A minibinder for a PAS fold-4 domain-containing protein

The target was a PAS fold-4 domain-containing protein from a Planctomycetales bacterium.

Target sequence: MTNSNHAGLVVTYAIDHADKLVNVNEEWTRFAQENEGGTRLHPESVIGQSLWTFVREDTLQQLYQQLVTTVRQSHVQVNFDFRCDSPRFRRHMHMTMTPREDNHVQFTSVTTRIETRNDGLRAAAAFTGVTHVTRCSICNLYKLSDGRWSEVAAALDQDGLLNSNQRPRLIWGVCNPCKERLAATT

Starting binder: MKKLKILNIIFAFYYKESKNYLKKKKKKIKKKKKKRGKKSKKKTNEEKLYEFLKWEFEQMFLR

All structures and binding effects were computed rather than measured, and may be mistaken.

(1) The starting binder was the first template, in which Leu7 was changed to Tyr and Tyr14 to Phe. Leu7 had touched target Glu57 and Trp172, and Tyr14 target Cys84 and Arg91. Predicted binding was essentially unchanged, and the template stayed. Both replacements kept those contacts and Phe14 added target Phe31, suggesting that the Tyr14 hydroxyl was dispensable.

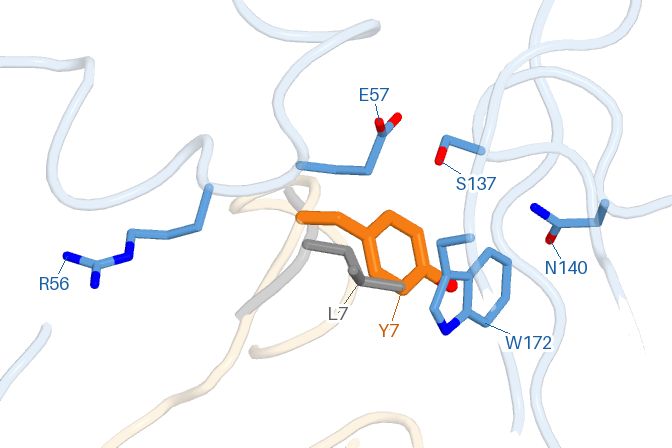
Leu7 (gray) to Tyr (orange), with target residues including Glu57 and Trp172 in blue. These views use one predicted model apiece and draw its polar contacts as dashes; the discussion ignores those that don't recur across predictions.

(2) This mutant combined Leu7 to Met, Asn8 to Lys, Tyr14 to Glu and Leu62 to Lys. Asn8 had hydrogen-bonded to target Tyr64, while Leu62 had no steady partner. It was a far poorer predicted binder. The pose shifted, Lys8 reached target Ser137 and Trp172, and Glu14 only grazed the surface. Lost aromatic packing at position 14 may have contributed.

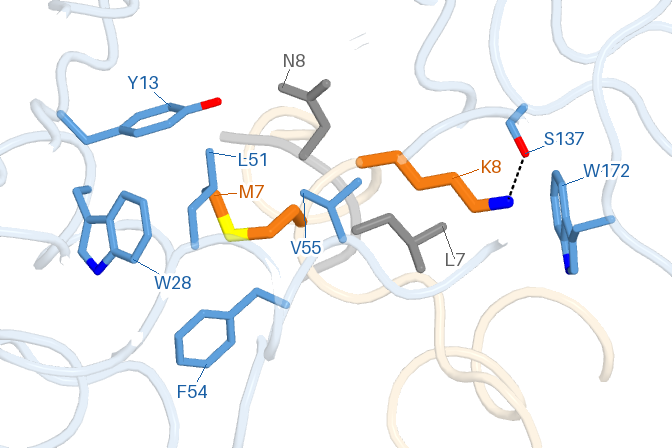
Leu7 to Met and Asn8 to Lys near target Phe54, Ser137 and Trp172, with the old binder overlaid on the new pose.

(3) Leu7 to Arg altered the loop beside target Glu57 and Trp172, and Gln59 to Asn shortened a second-helix residue lying against target Leu170. Predicted affinity increased, and this mutant became the template. Arg7 still touched Trp172 and made a backbone-to-backbone hydrogen bond with target Arg56, while Asn59 retained Leu170. Better loop anchoring was plausible, but neither mutation was tested alone.

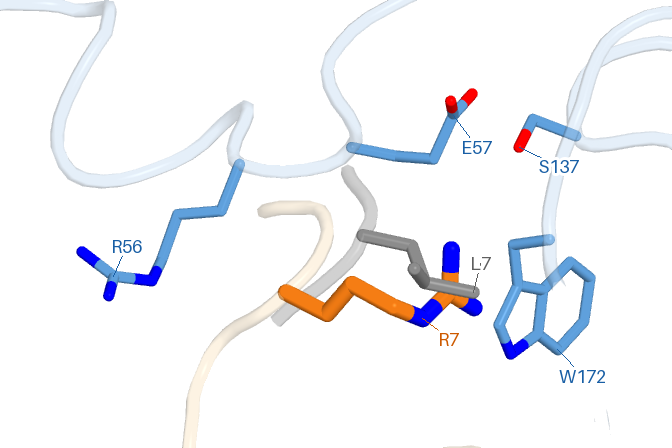
Leu7 to Arg, with target Arg56, Glu57 and Trp172.

(4) Leu49 to Thr and Met60 to Gln made the second helix more polar. Leu49 had contacted target Asp119, Leu121 and Leu162, and Met60 target Ser86 and Pro87. The pair was predicted to be harmless but was not adopted. Thr49 kept only Leu121 and Gln60 met target Trp172, so neither position appeared to require a large hydrophobic group.

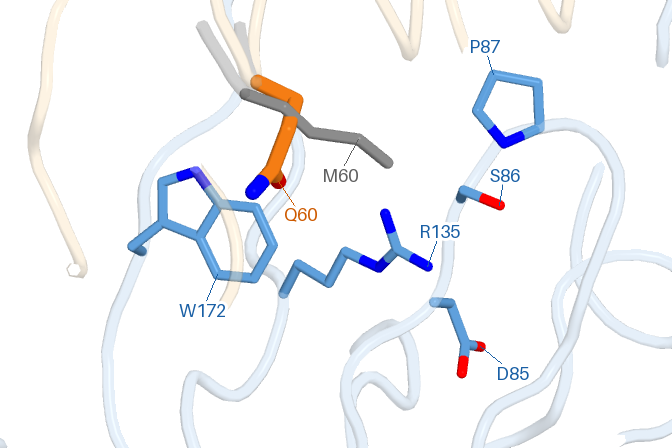
Met60 to Gln, with target Ser86, Pro87 and Trp172.

(5) Leu4 to Ile, Phe13 to Leu, Phe52 to Thr and Arg63 to Tyr came together. Phe13 had nestled among target Val11, Trp28, Phe31, Ala32 and Leu41, and Phe52 against target Val152, Leu156 and Leu161. The calculation strongly disfavored this mutant. Ile4 preserved a backbone hydrogen bond to target Arg40 and Tyr63 gained target Arg56, but Leu13 lost Trp28 and Thr52 scarcely reached Leu156. Both hydrophobic sites were probably underfilled.

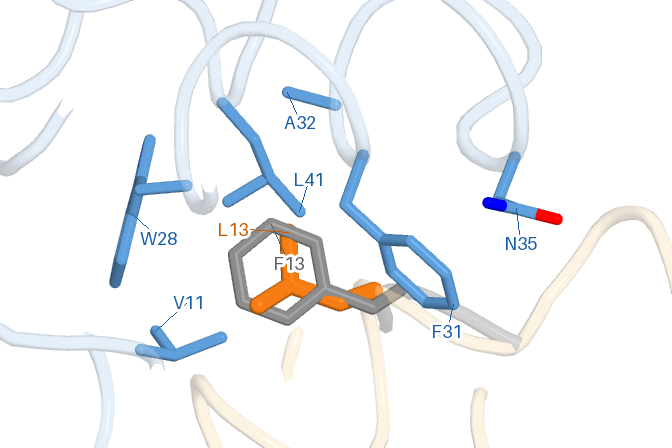
Phe13 to Leu, with target Val11, Trp28, Phe31 and Leu41.

(6) The mutations were Ile10 to Glu, Phe11 to Pro, Leu49 to Thr and Tyr50 to Phe. Ile10 and Phe11 had rested on target Cys84 and Leu49 on the patch around target Leu121; Tyr50 had no steady contact. Predicted binding was stronger, and all four entered the template. Glu10 hydrogen-bonded to target Tyr13 and Ser109 and lay against Phe82 and Met93. Pro11 retained Cys84, Thr49 bonded to the backbone of target Ala123, and Phe50 remained unengaged. The new hydrogen bonds may have helped, as may proline's suitability for the start of a helix, but their contributions were not separated.

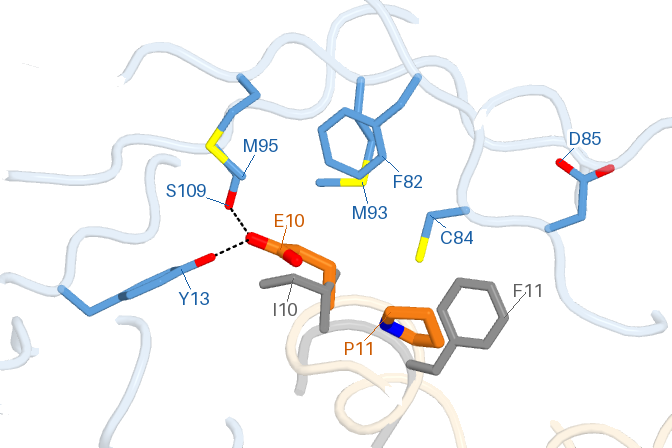
Ile10 to Glu and Phe11 to Pro, with target Tyr13, Cys84 and Ser109.

(7) Glu51 to Asp changed a residue that only brushed target Leu162, and Phe52 to Tyr added a hydroxyl to the ring beside target Val152, Leu156 and Leu161. Predicted affinity hardly moved, leaving the template in place. Tyr52 contacted Val152, Leu161 and Leu162 and hydrogen-bonded to target Tyr142. The ring apparently mattered more than the extra bond.

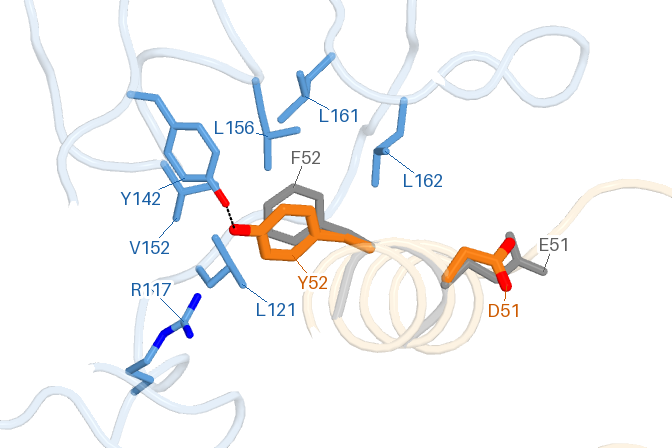
Phe52 to Tyr and Glu51 to Asp, with target Tyr142, Val152 and Leu162.

(8) Lys5 to Arg and Ile6 to Phe modified the N-terminal loop, where Lys5 had grazed target Arg40 and Ile6 had touched target Leu41 and Phe54. The calculation was indifferent, and neither was retained. Phe6 added contact with Arg40 and a backbone hydrogen bond to target Arg56. Arg5, however, approached Arg56, and charge repulsion may have offset any gain.

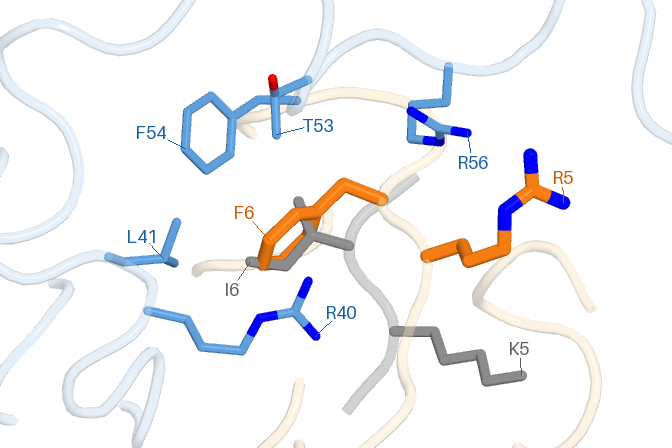
Ile6 to Phe and Lys5 to Arg, with target Arg40, Phe54 and Arg56.

(9) This mutant carried Phe13 to Leu, Lys25 to Ile, Lys48 to Glu and Met60 to Phe. Phe13 had contacted target Val11, Trp28, Phe31 and Leu41, and Met60 target Ser86 and Trp172; both lysines were peripheral. Predicted binding was weaker. Leu13 lost Trp28 and Leu41, while Phe60 kept only Trp172. As in mutant 5, leucine seemed too small for the site, although the other mutations could have contributed.

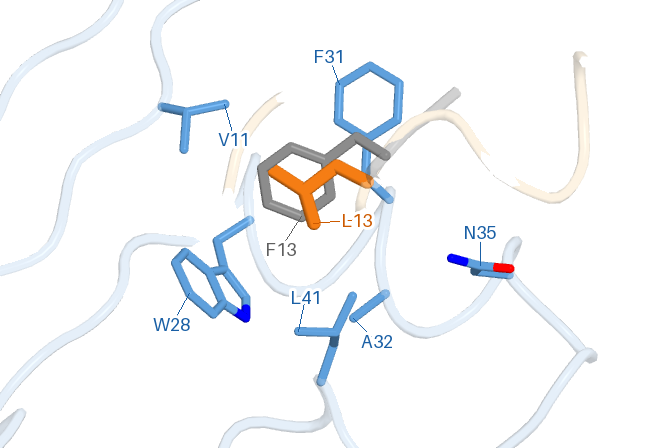
Phe13 to Leu, with target Trp28, Phe31 and Leu41.

(10) Ile9 to Val trimmed a side chain lying against target Tyr13, Trp28 and Phe54, and Phe52 to Gly removed the ring beside target Val152, Leu156 and Leu161. Predicted affinity decreased sharply. The binder could not be placed reliably, so its contacts were unknown. Lost hydrophobic packing on both helices was a likely cause, perhaps compounded by glycine's low helix propensity.

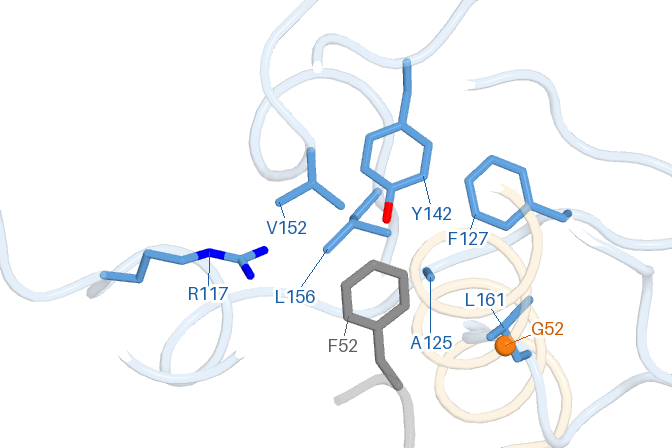
Phe52 to Gly, overlaid on the template's pose, with target Val152, Leu156 and Leu161.

(11) Trp55 to Met was paired with Asn59 to Gln. Trp55 had spanned target Val133, Tyr142, Leu161, Arg167, Pro168 and Leu170 and hydrogen-bonded to the Pro168 backbone; Asn59 had bonded to the Leu170 backbone. The pair was predicted to be harmful. Gln59 preserved its interactions, whereas Met55 reached only Arg167 and Leu170, pointing to loss of the broad indole ring and its hydrogen-bond donor.

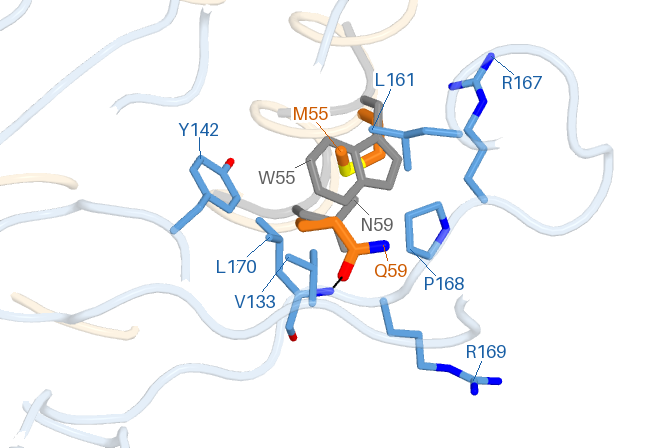
Trp55 to Met and Asn59 to Gln, with target Arg167, Pro168 and Leu170.

(12) In the first helix, Tyr14 to Glu accompanied Lys16 to Arg. Tyr14 had lain against target Phe31, Cys84 and Arg91, and Lys16 had hydrogen-bonded to the backbone of target Glu34. Predicted binding was far weaker, and no dependable pose emerged. Since arginine conserved the charge at position 16, suspicion fell on Glu14, shared with mutant 2. A carboxylate apparently could not replace the ring, even near Arg91.

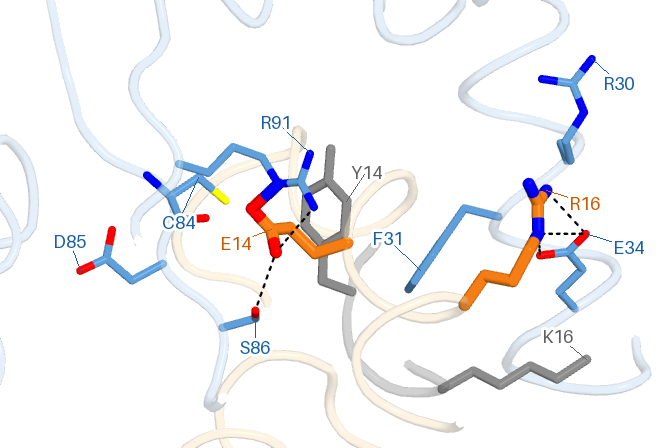
Tyr14 to Glu and Lys16 to Arg, with target Phe31, Glu34 and Arg91.

(13) Lys43 to Trp replaced a loop residue without a steady partner, and Leu53 to Phe enlarged one touching target Pro87. The result was an equivalent predicted binder, and the template stood. Trp43 reached target Leu162 and Phe53 added target Arg117, but these extra contacts brought no evident benefit.

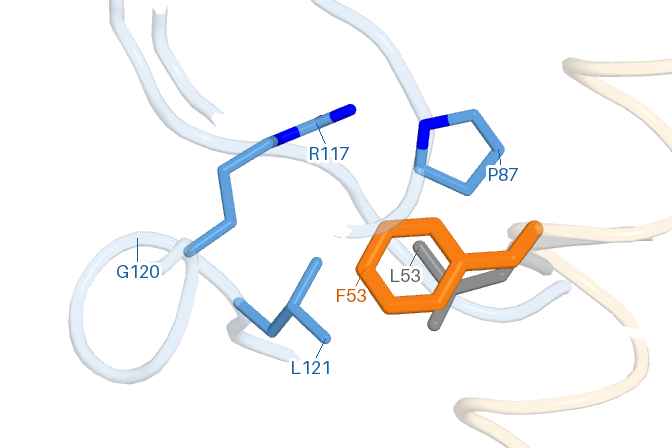
Leu53 to Phe, with target Pro87 and Arg117.

(14) Leu53 to Asn and Trp55 to Tyr altered the contact with target Pro87 and the broad site around target Pro168, respectively. The calculation heavily disfavored the mutant and gave no trustworthy pose to inspect. Tyrosine may have been an inadequate substitute for the indole, while asparagine could have weakened both packing and the helix.

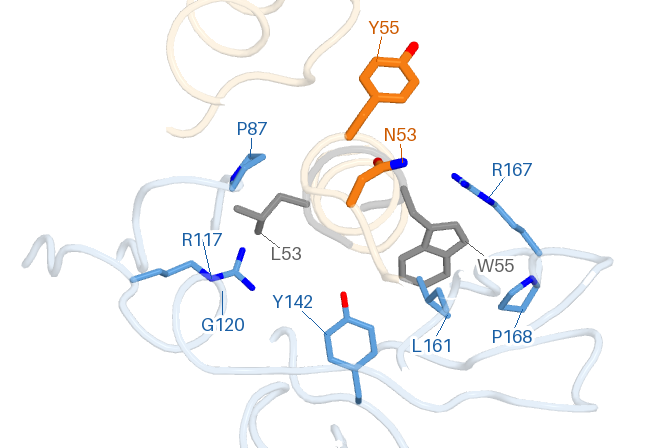
Trp55 to Tyr and Leu53 to Asn, overlaid on the template's pose, with target Pro87, Tyr142 and Pro168.

(15) Tyr14 to Phe was combined with Tyr21 to His, Glu51 to Tyr and Asn59 to Lys. Tyr14 had occupied the site by target Phe31, Tyr21 had touched target Pro87 and Arg88, Glu51 was peripheral, and Asn59 had bonded to target Leu170. Predicted affinity decreased greatly. In a shifted pose, Phe14 made little contact, His21 lost Pro87 and Lys59 lost the hydrogen bond. Because Phe14 was tolerated in mutant 1, the other mutations or their combination were likelier causes.

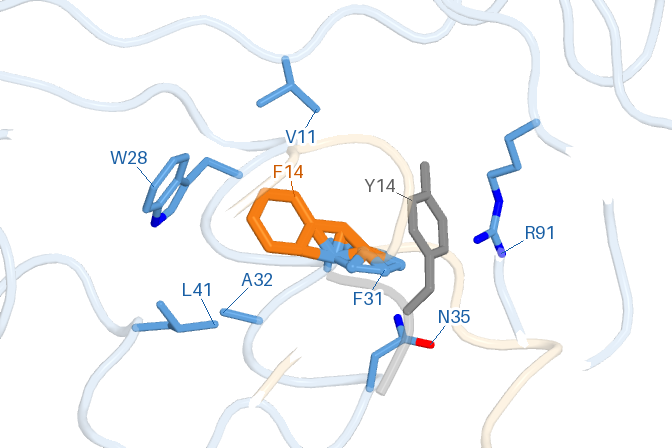
Tyr14 to Phe, with target Phe31, Asn35 and Arg91.

(16) Tyr15 to Phe changed a residue resting on target Gly37, and Met60 to Gln one touching target Ser86 and Trp172. The pair was predicted to be neutral and was not kept. Phe15 made only glancing contacts, while Gln60 retained Trp172 and hydrogen-bonded to the backbone of target Asp85. Small gains and losses may have balanced.

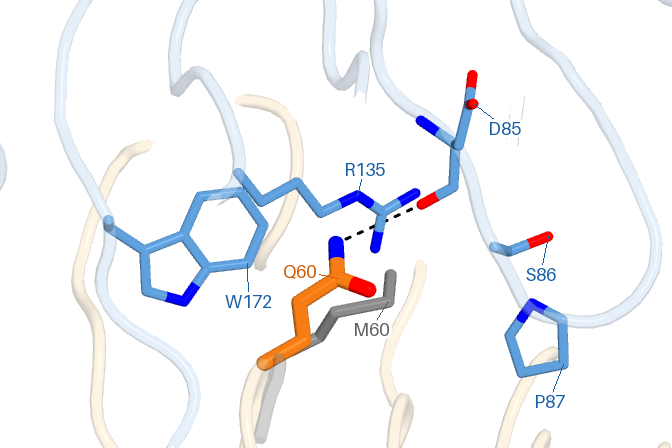
Met60 to Gln, with target Asp85, Ser86 and Trp172.

The best design was mutant 6, a better predicted binder than the start. It carried Leu7 to Arg, Ile10 to Glu, Phe11 to Pro, Leu49 to Thr, Tyr50 to Phe and Gln59 to Asn.

Final binder: MKKLKIRNIEPAFYYKESKNYLKKKKKKIKKKKKKRGKKSKKKTNEEKTFEFLKWEFENMFLR

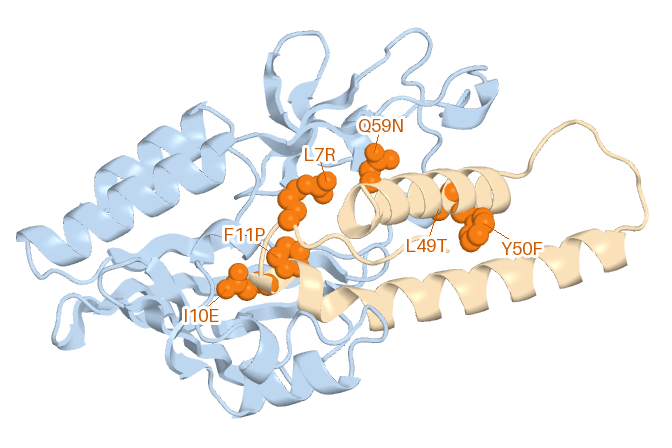
The final complex, with the target pale blue, the binder pale orange and the mutated side chains as orange spheres.

The predictions favored aromatic anchors on both binder helices, although every position was judged from combined mutations. In the first, Phe13 filled the hydrophobic site around target Trp28 and Phe31, with Ile9 alongside, and Tyr or Phe at position 14 covered target Cys84 and Arg91. In the second, Phe or Tyr at position 52 met target Val152 and Leu161, and Trp55 supplied broad packing and a hydrogen bond to target Pro168.

Around these anchors, the favored designs had hydrogen bonds from binder Glu10, Thr49, Asn59 and the backbone of Arg7. Salt bridges from binder Glu17 to target Arg91, and from binder Glu56 to target Arg117 and Arg135, were present but never tested. Extra aromatic bulk at binder positions 6, 43 and 53 brought no predicted gain. The calculations argued most consistently against smaller or nonaromatic side chains at positions 13, 52 and 55, and against glutamate at position 14.